Scientist: How does a small binder cover a mostly helical surface where aliphatic and aromatic side chains sit among charged ones? The target is an Imm6 family immunity protein from Bacillus haynesii.

Target sequence: MDNIFLDNLKDEVKVGFVLTVAERVFSVISKDDERYPEGREALNKSWLWVESYAVTGDDLYELIDDNADFTGISEFAEEEEDLNIARLWSLLVDAVAYTSWEAYKKRKSKIFTTSVRGY

Starting 64-residue minibinder: MDIREIILFEMVLLLPIMASIFDDDDDDDDDDDDDIERRMKKFLRRRIPRLLENLQELMREAAA

The two are predicted to dock like this:
Amino acid sequence: MDNIFLDNLKDEVKVGFVLTVAERVFSVISKDDERYPEGREALNKSWLWVESYAVTGDDLYELIDDNADFTGISEFAEEEEDLNIARLWSLLVDAVAYTSWEAYKKRKSKIFTTSVRGY
Amino acid sequence: MDIREIILFEMVLLLPIMASIFDDDDDDDDDDDDDIERRMKKFLRRRIPRLLENLQELMREAAA
């Protein structure tokens, strides 16, 4: 796939490509890992945005929020002692963060369009 | 997982994150819901240097 192709694609397609990469990364994480369900949830919610906008950027950001509170998959990346596994969790964090940002910006654009119509 | 795949994944994330942040770095976020936007931007801005460092290290490992 060429970079020109990615530059001309809709935001949802770009996010879908990133999430496909994230799924490859997540496949290395053992299904027996205690943290697997939270990683699976983060990716599933990210895909819900791509498919139907059923979640918001705010919802996705809460999955990785590091504002004075170590929660979600960001905590897994920070606490992991095996550098290779920590990098995998870190990549998942970045993928979800990107999705949350794109989702937020897309919703902000839609709100602007709706405001023009709705008074 | 192959180190070259990891390098590709880092680059795949880095480019769109940088493009999105720099395109919107002078936004007037005066709307009431903008507190989360500021936190998202700070979070992503923190990730960029970490991604660059990780990418540089992985490229060194791949070259060795």
């Amino acid at each position: 796939m060429d970079n020109i192709f990615l530059d001309n694609l809709k935001d949802e397609v770009k996010v879908g490509f990133v999430l496909t990469v994230a799924e490859r990364v997540f496949s290395v994480i053992s299904k027996d890992d205690e943290r697997y369900p939270e990683g699976r949830e983060a990716l599933n919610k990210s895909w819900l945005w791509v498919e139907s906008y059923a979640v918001t950027g705010d919802d996705l950001y809460e999955l990785i929020d590091d504002n004075a509170d170590f929660t979600g998959i960001s905590e897994f990346a920070e606490e992991e002692e095996d550098l290779n596994i920590a990098r995998l969790w870190s990549l998942l964090v970045d993928a979800v963060a990107y999705t949350s940002w794109e989702a937020y910006k897309k919703r902000k654009s839609k709100i602007f369009t709706t405001s023009v119509r709705g008074y | 997982m192959d180190i070259r795949e990891i390098i590709l994944f880092e680059m795949v994330l880095l480019l769109p994150i940088m493009a999105s942040i720099f395109d919107d770095d002078d936004d007037d976020d005066d709307d009431d819901d903008d507190d989360i936007e500021r936190r998202m931007k700070k979070f992503l801005r923190r990730r960029i240097p970490r991604l660059l460092e990780n990418l540089q290290e992985l490229m060194r490992e791949a070259a060795a």

Colleague: It has to shield nonpolar surface from water without burying unpaired charges, using two helices joined by an acidic loop. All structures and binding effects here come from computation, with no measurement. Each round is compared with the best design so far, the reference.

Scientist: What does E37D/K41S/R47Y do in the binder's second helix?

Colleague: It gives a large predicted loss. In the reference, binder Glu37 pairs with target Lys108, Lys41 rests on target Trp101, and Arg47 bonds to target Ser90 and Asp94. The variant cannot be placed reliably. Disrupted salt bridges are a plausible cause, but no substitution is isolated.

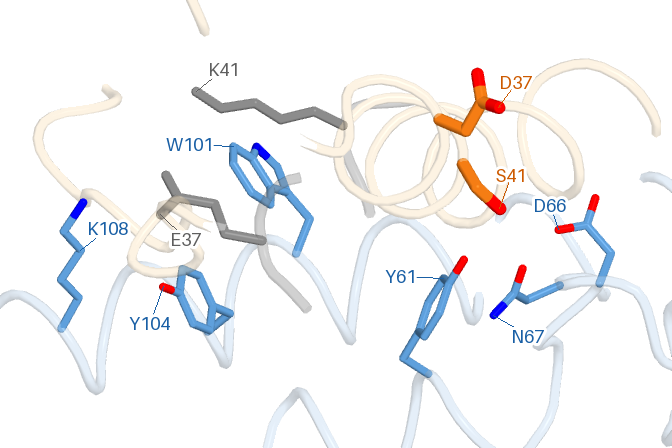
E37D/K41S overlaid on the earlier pose near target Trp101, Tyr104 and Lys108, with old side chains gray, new ones orange and target residues blue. Throughout, dashed lines are the polar contacts of just the one model drawn; the discussion ignores those that don't recur across predictions.

Scientist: And E5W/R39V/L58Y, across both helices?

Colleague: A predicted loss. Binder Trp5 gives up a salt bridge to target Arg24, and Tyr58 leaves target Arg87, neither finding a lasting partner. Binder Val39 still touches target Tyr61 but loses the hydrogen bond, and the pose moves.

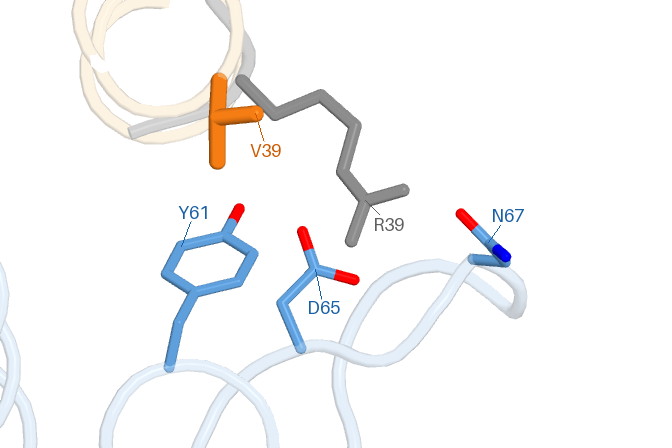
R39V beside target Tyr61, Asp65 and Asn67.

Scientist: What about I17F alone, in the first helix?

Colleague: Predicted binding shows a loss. The ring keeps isoleucine's contact with target Tyr98 and reaches target Asp94, while contacts elsewhere disappear. A bulky ring beside a carboxylate may fit poorly.

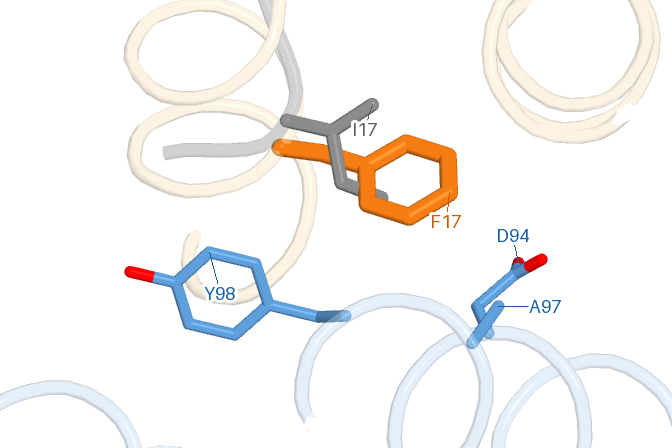
I17F with target Asp94, Ala97 and Tyr98.

Scientist: How does E10S/I17V fare in that helix?

Colleague: It brings a predicted gain and becomes the reference. Binder Ser10 stays against target Leu91, while Val17 meets target Phe17 and Val18 as well as Tyr98. The binder resettles, bringing its Ile3 onto target Val28 and Leu88. Smaller side chains, or removing a charge beside leucine, may allow this seating.

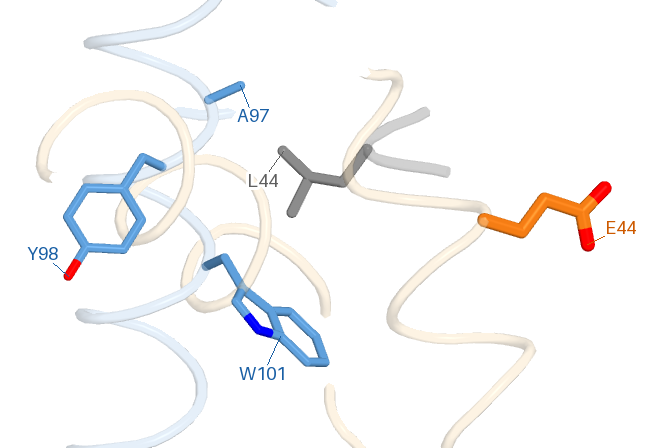
Scientist: Before going on, where does L44E/L51D/E61K, in the second helix, fit?

Colleague: That round precedes E10S/I17V and gives a large predicted loss against the starting design. Binder Leu44 originally lies on target Ala97 and Trp101, Leu51 on target Asp94, and Glu61 pairs with target Arg87. No dependable placement emerges, perhaps because one charge is buried and two others face like charges.

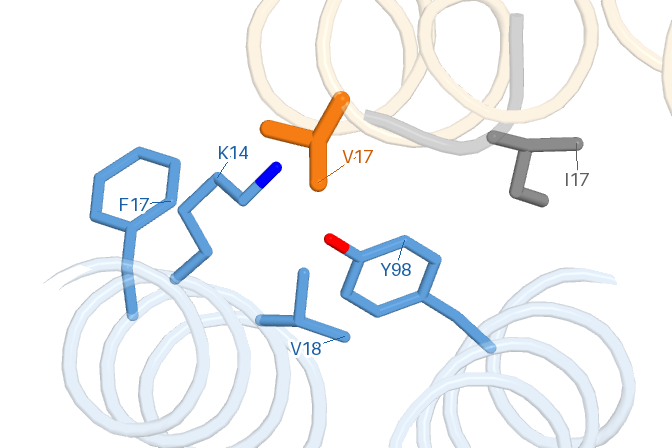
I17V near target Phe17, Val18 and Tyr98, with the old binder overlaid on the new pose.

Scientist: With E10S/I17V in place, what comes of I6M/D33E/L58T?

Colleague: Predicted binding is essentially unchanged, so the reference stands. Binder Met6 covers target Arg24, Val25 and Val28 as isoleucine does. Loop position 33 remains without a partner, and binder Thr58 trades packing for a hydrogen bond to target Arg87.

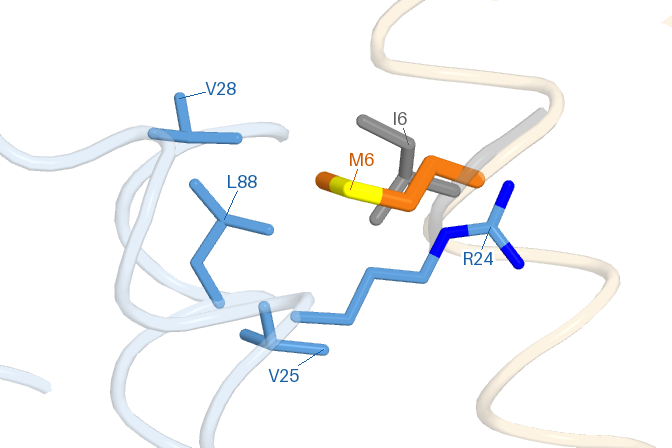
I6M with target Arg24, Val25 and Val28.

Scientist: And I3L/I6L/R38K?

Colleague: The predicted loss is large. Binder Leu3 leaves target Val28 and Leu88, and Leu6 slips from the valines toward target Thr20. In the altered pose, binder Ile7 also loses contacts. Position 38 has no lasting contact either way, so changed branching in the first helix is the likelier cause.

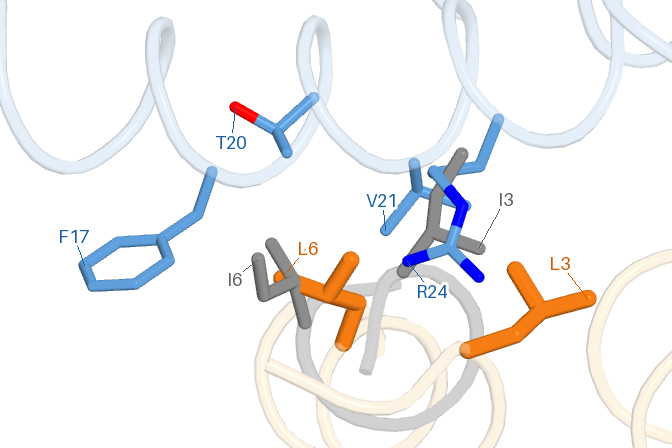
I3L/I6L near target Thr20 and Arg24, with the old binder overlaid on the new pose.

Scientist: What happens with I21A, late in the first helix?

Colleague: This substitution alone yields a predicted gain and is kept. Isoleucine touches target Tyr98 and Trp101; alanine retains Tyr98 and adds a backbone hydrogen bond to target Lys105. Binder Leu44 also reaches Tyr98, although a loop salt bridge goes. Less bulk may let the helices settle closer.

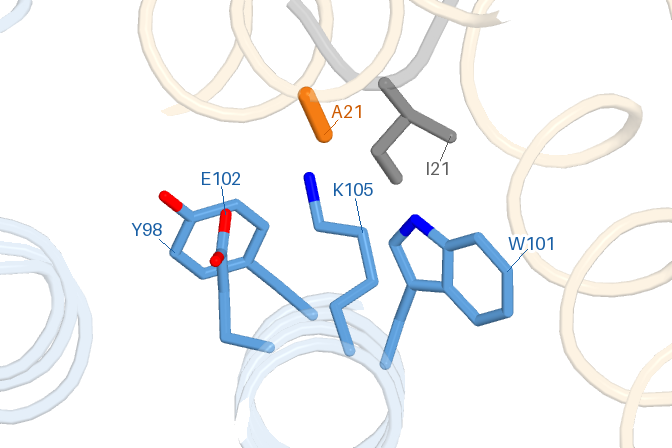
I21A among target Tyr98, Trp101 and Lys105.

Scientist: What of L13A/D32G/L58V?

Colleague: A predicted gain, and all three carry forward. Binder Ala13 keeps target Phe17 but releases Val21, while Gly32 in the loop has no partner. Binder Val58 sits against target Arg87, which leucine only grazes. That may help, though the credit cannot be divided.

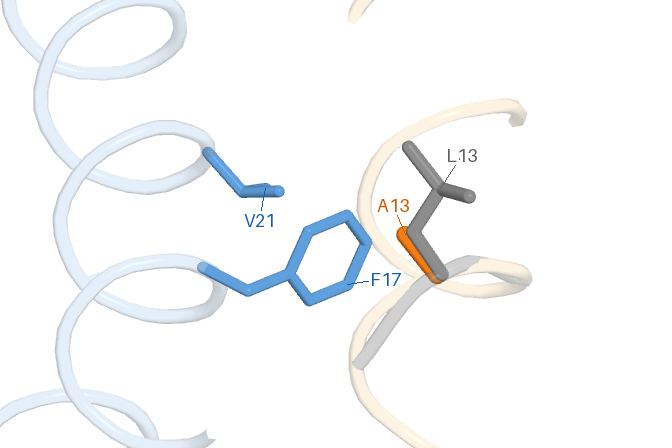
L13A beside target Phe17 and Val21.

Scientist: How about I7R/R39A/E57K?

Colleague: This round ends in a large predicted loss, with no trustworthy pose. In the reference, binder Ile7 nestles against target Asn84, Arg87 and Leu88, Arg39 lies on target Tyr61, and Glu57 pairs with target Arg87. Two new positive charges near that arginine could repel it.

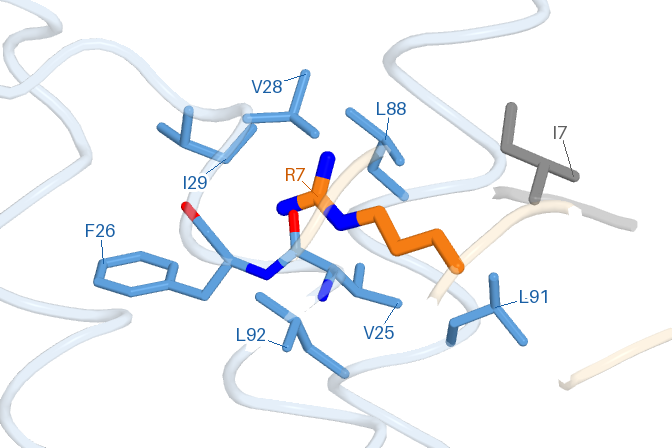
I7R overlaid on the earlier pose near target Val25, Leu88 and Leu91.

Scientist: And S10W/A21E, both in the first helix?

Colleague: Again a large predicted loss. Binder Ser10 and Ala21 fit against target Leu91 and Tyr98 respectively. The variant's placement is uncertain, so crowding or an unwelcome charge is only an inference.

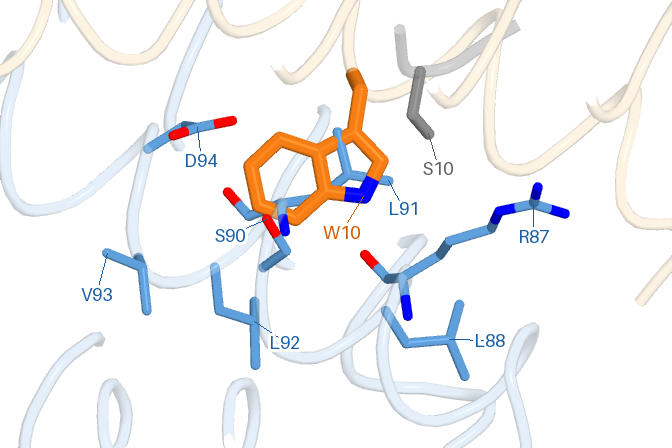
S10W overlaid on the earlier pose near target Arg87, Leu91 and Asp94.

Scientist: What does I36E/E37M/R38K do at the start of the second helix?

Colleague: It produces a predicted gain and is the new reference. Binder Met37 sacrifices a salt bridge but lies across target Trp101, Tyr104, Lys105 and Lys108. Binder Glu36 touches target Tyr104 instead of Asp58, and Lys38 stays free. Flexible methionine may suit those rings and lysine stems, though its effect is not isolated.

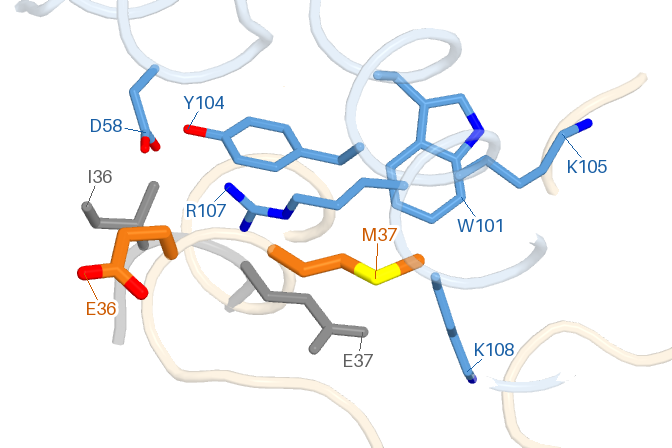
I36E/E37M with target Asp58, Trp101, Tyr104 and Lys108.

Scientist: What follows from D33L/L52Q/E57Q?

Colleague: Predicted binding holds level, and nothing is kept. Binder Leu33 replaces a salt bridge to target Lys108 with packing, Gln57 merely brushes target Arg87, and position 52 stays out of contact. Neither former charge pair appears essential.

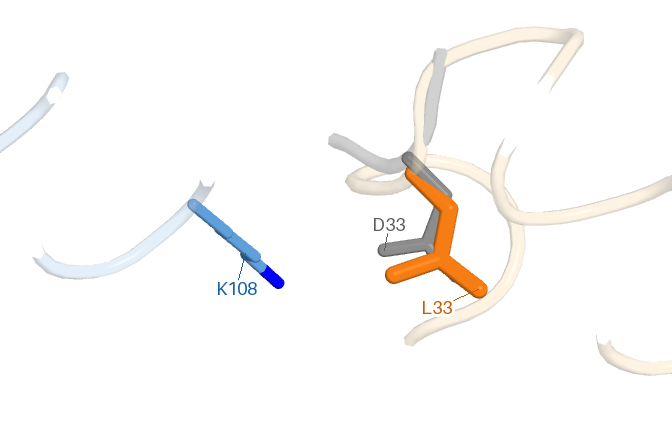
D33L beside target Lys108.

Scientist: And I6L/L51T/E57Q?

Colleague: No appreciable change is predicted, so the reference remains. Binder Leu6 keeps only target Arg24 and Gln57 loses its salt bridge, while binder Thr51 gains a hydrogen bond to target Asp94. These effects may offset each other.

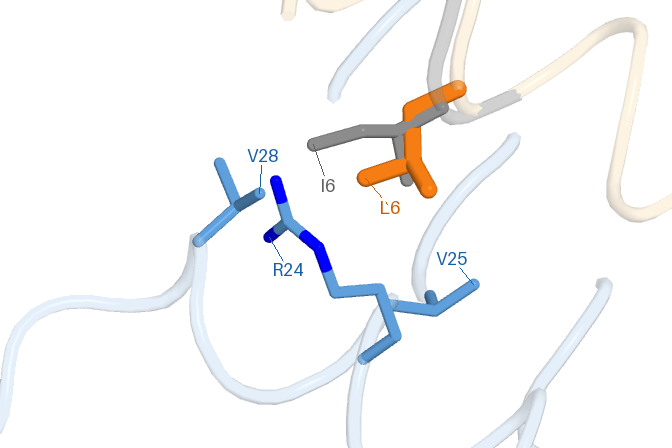
I6L with target Arg24, Val25 and Val28.

Scientist: How does I3L/M11Q compare?

Colleague: It is a predicted tie and is not adopted. Binder Leu3 holds target Asn84 and Leu88 but loses Val28; binder Gln11 holds target Leu91 but loses Arg87. Leucine is thus tolerated at 3 or 6 separately, so the earlier loss may reflect their combination or that earlier background.

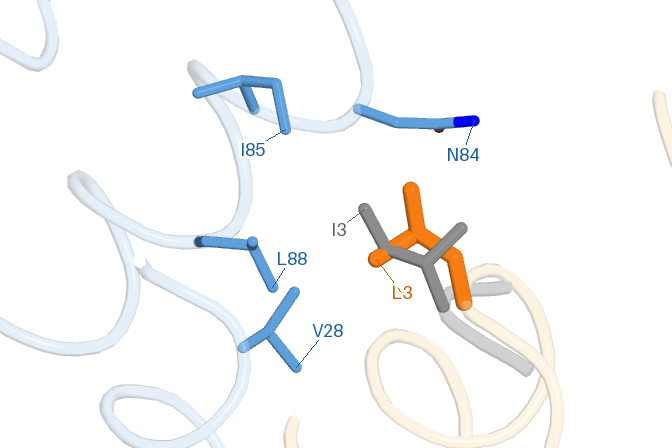
I3L near target Val28, Asn84 and Leu88.

Scientist: What about I7E/K41R/E57K?

Colleague: The result is a predicted loss. Binder Glu7 forms a salt bridge with target Arg87 but leaves Leu88, binder Lys57 forfeits the pairing with Arg87, and binder Arg41 stays on target Trp101. A new charge pair may not repay lost packing, although both rounds that change Ile7 also contain E57K.

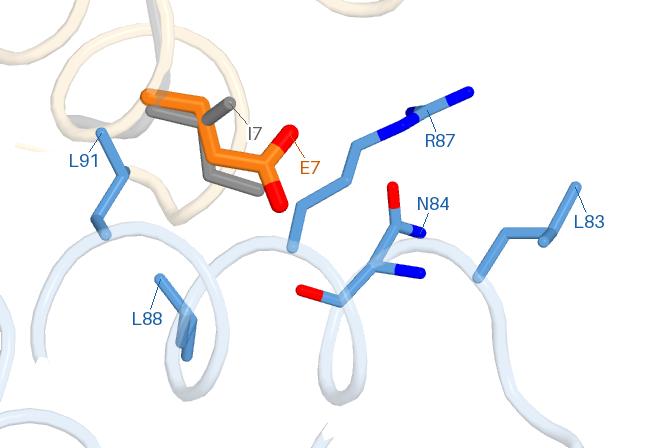
I7E among target Asn84, Arg87 and Leu88.

Scientist: Which design is best overall?

Colleague: The one carrying E10S/L13A/I17V/I21A/D32G/I36E/E37M/R38K/L58V, a large predicted gain over the start, with a confidently modelled interface.

Final sequence: MDIREIILFSMVALLPVMASAFDDDDDDDDDGDDDEMKRMKKFLRRRIPRLLENLQEVMREAAA

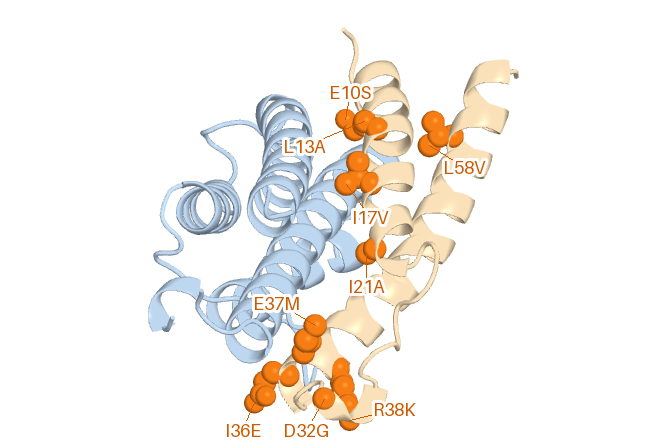
The final complex, with the target pale blue, the binder pale orange and side chains that differ from the start as orange spheres.

Scientist: So what does this target want from a binder?

Colleague: The predictions favor nonpolar side chains at binder positions 3, 6 and 7, here isoleucines, over target Val25, Val28 and Leu88. Further along, they favor small residues: Ser10, Ala13, Val17 and Ala21, with only Ala21's benefit isolated.

On the second helix, binder Met37, Met40, Phe43 and Leu44 cover the surface around target Tyr61, Ala97, Trp101 and Tyr104. Binder Arg47 complements target Asp94, while binder Glu57, Val58 and Glu61 meet target Arg87.

The predictions argue against large rings at binder positions 10 and 17, charges at 7, 21 and 44, replacing Arg47, and lysines facing target Arg87. Most of those warnings rest on combined substitutions, so each is tentative.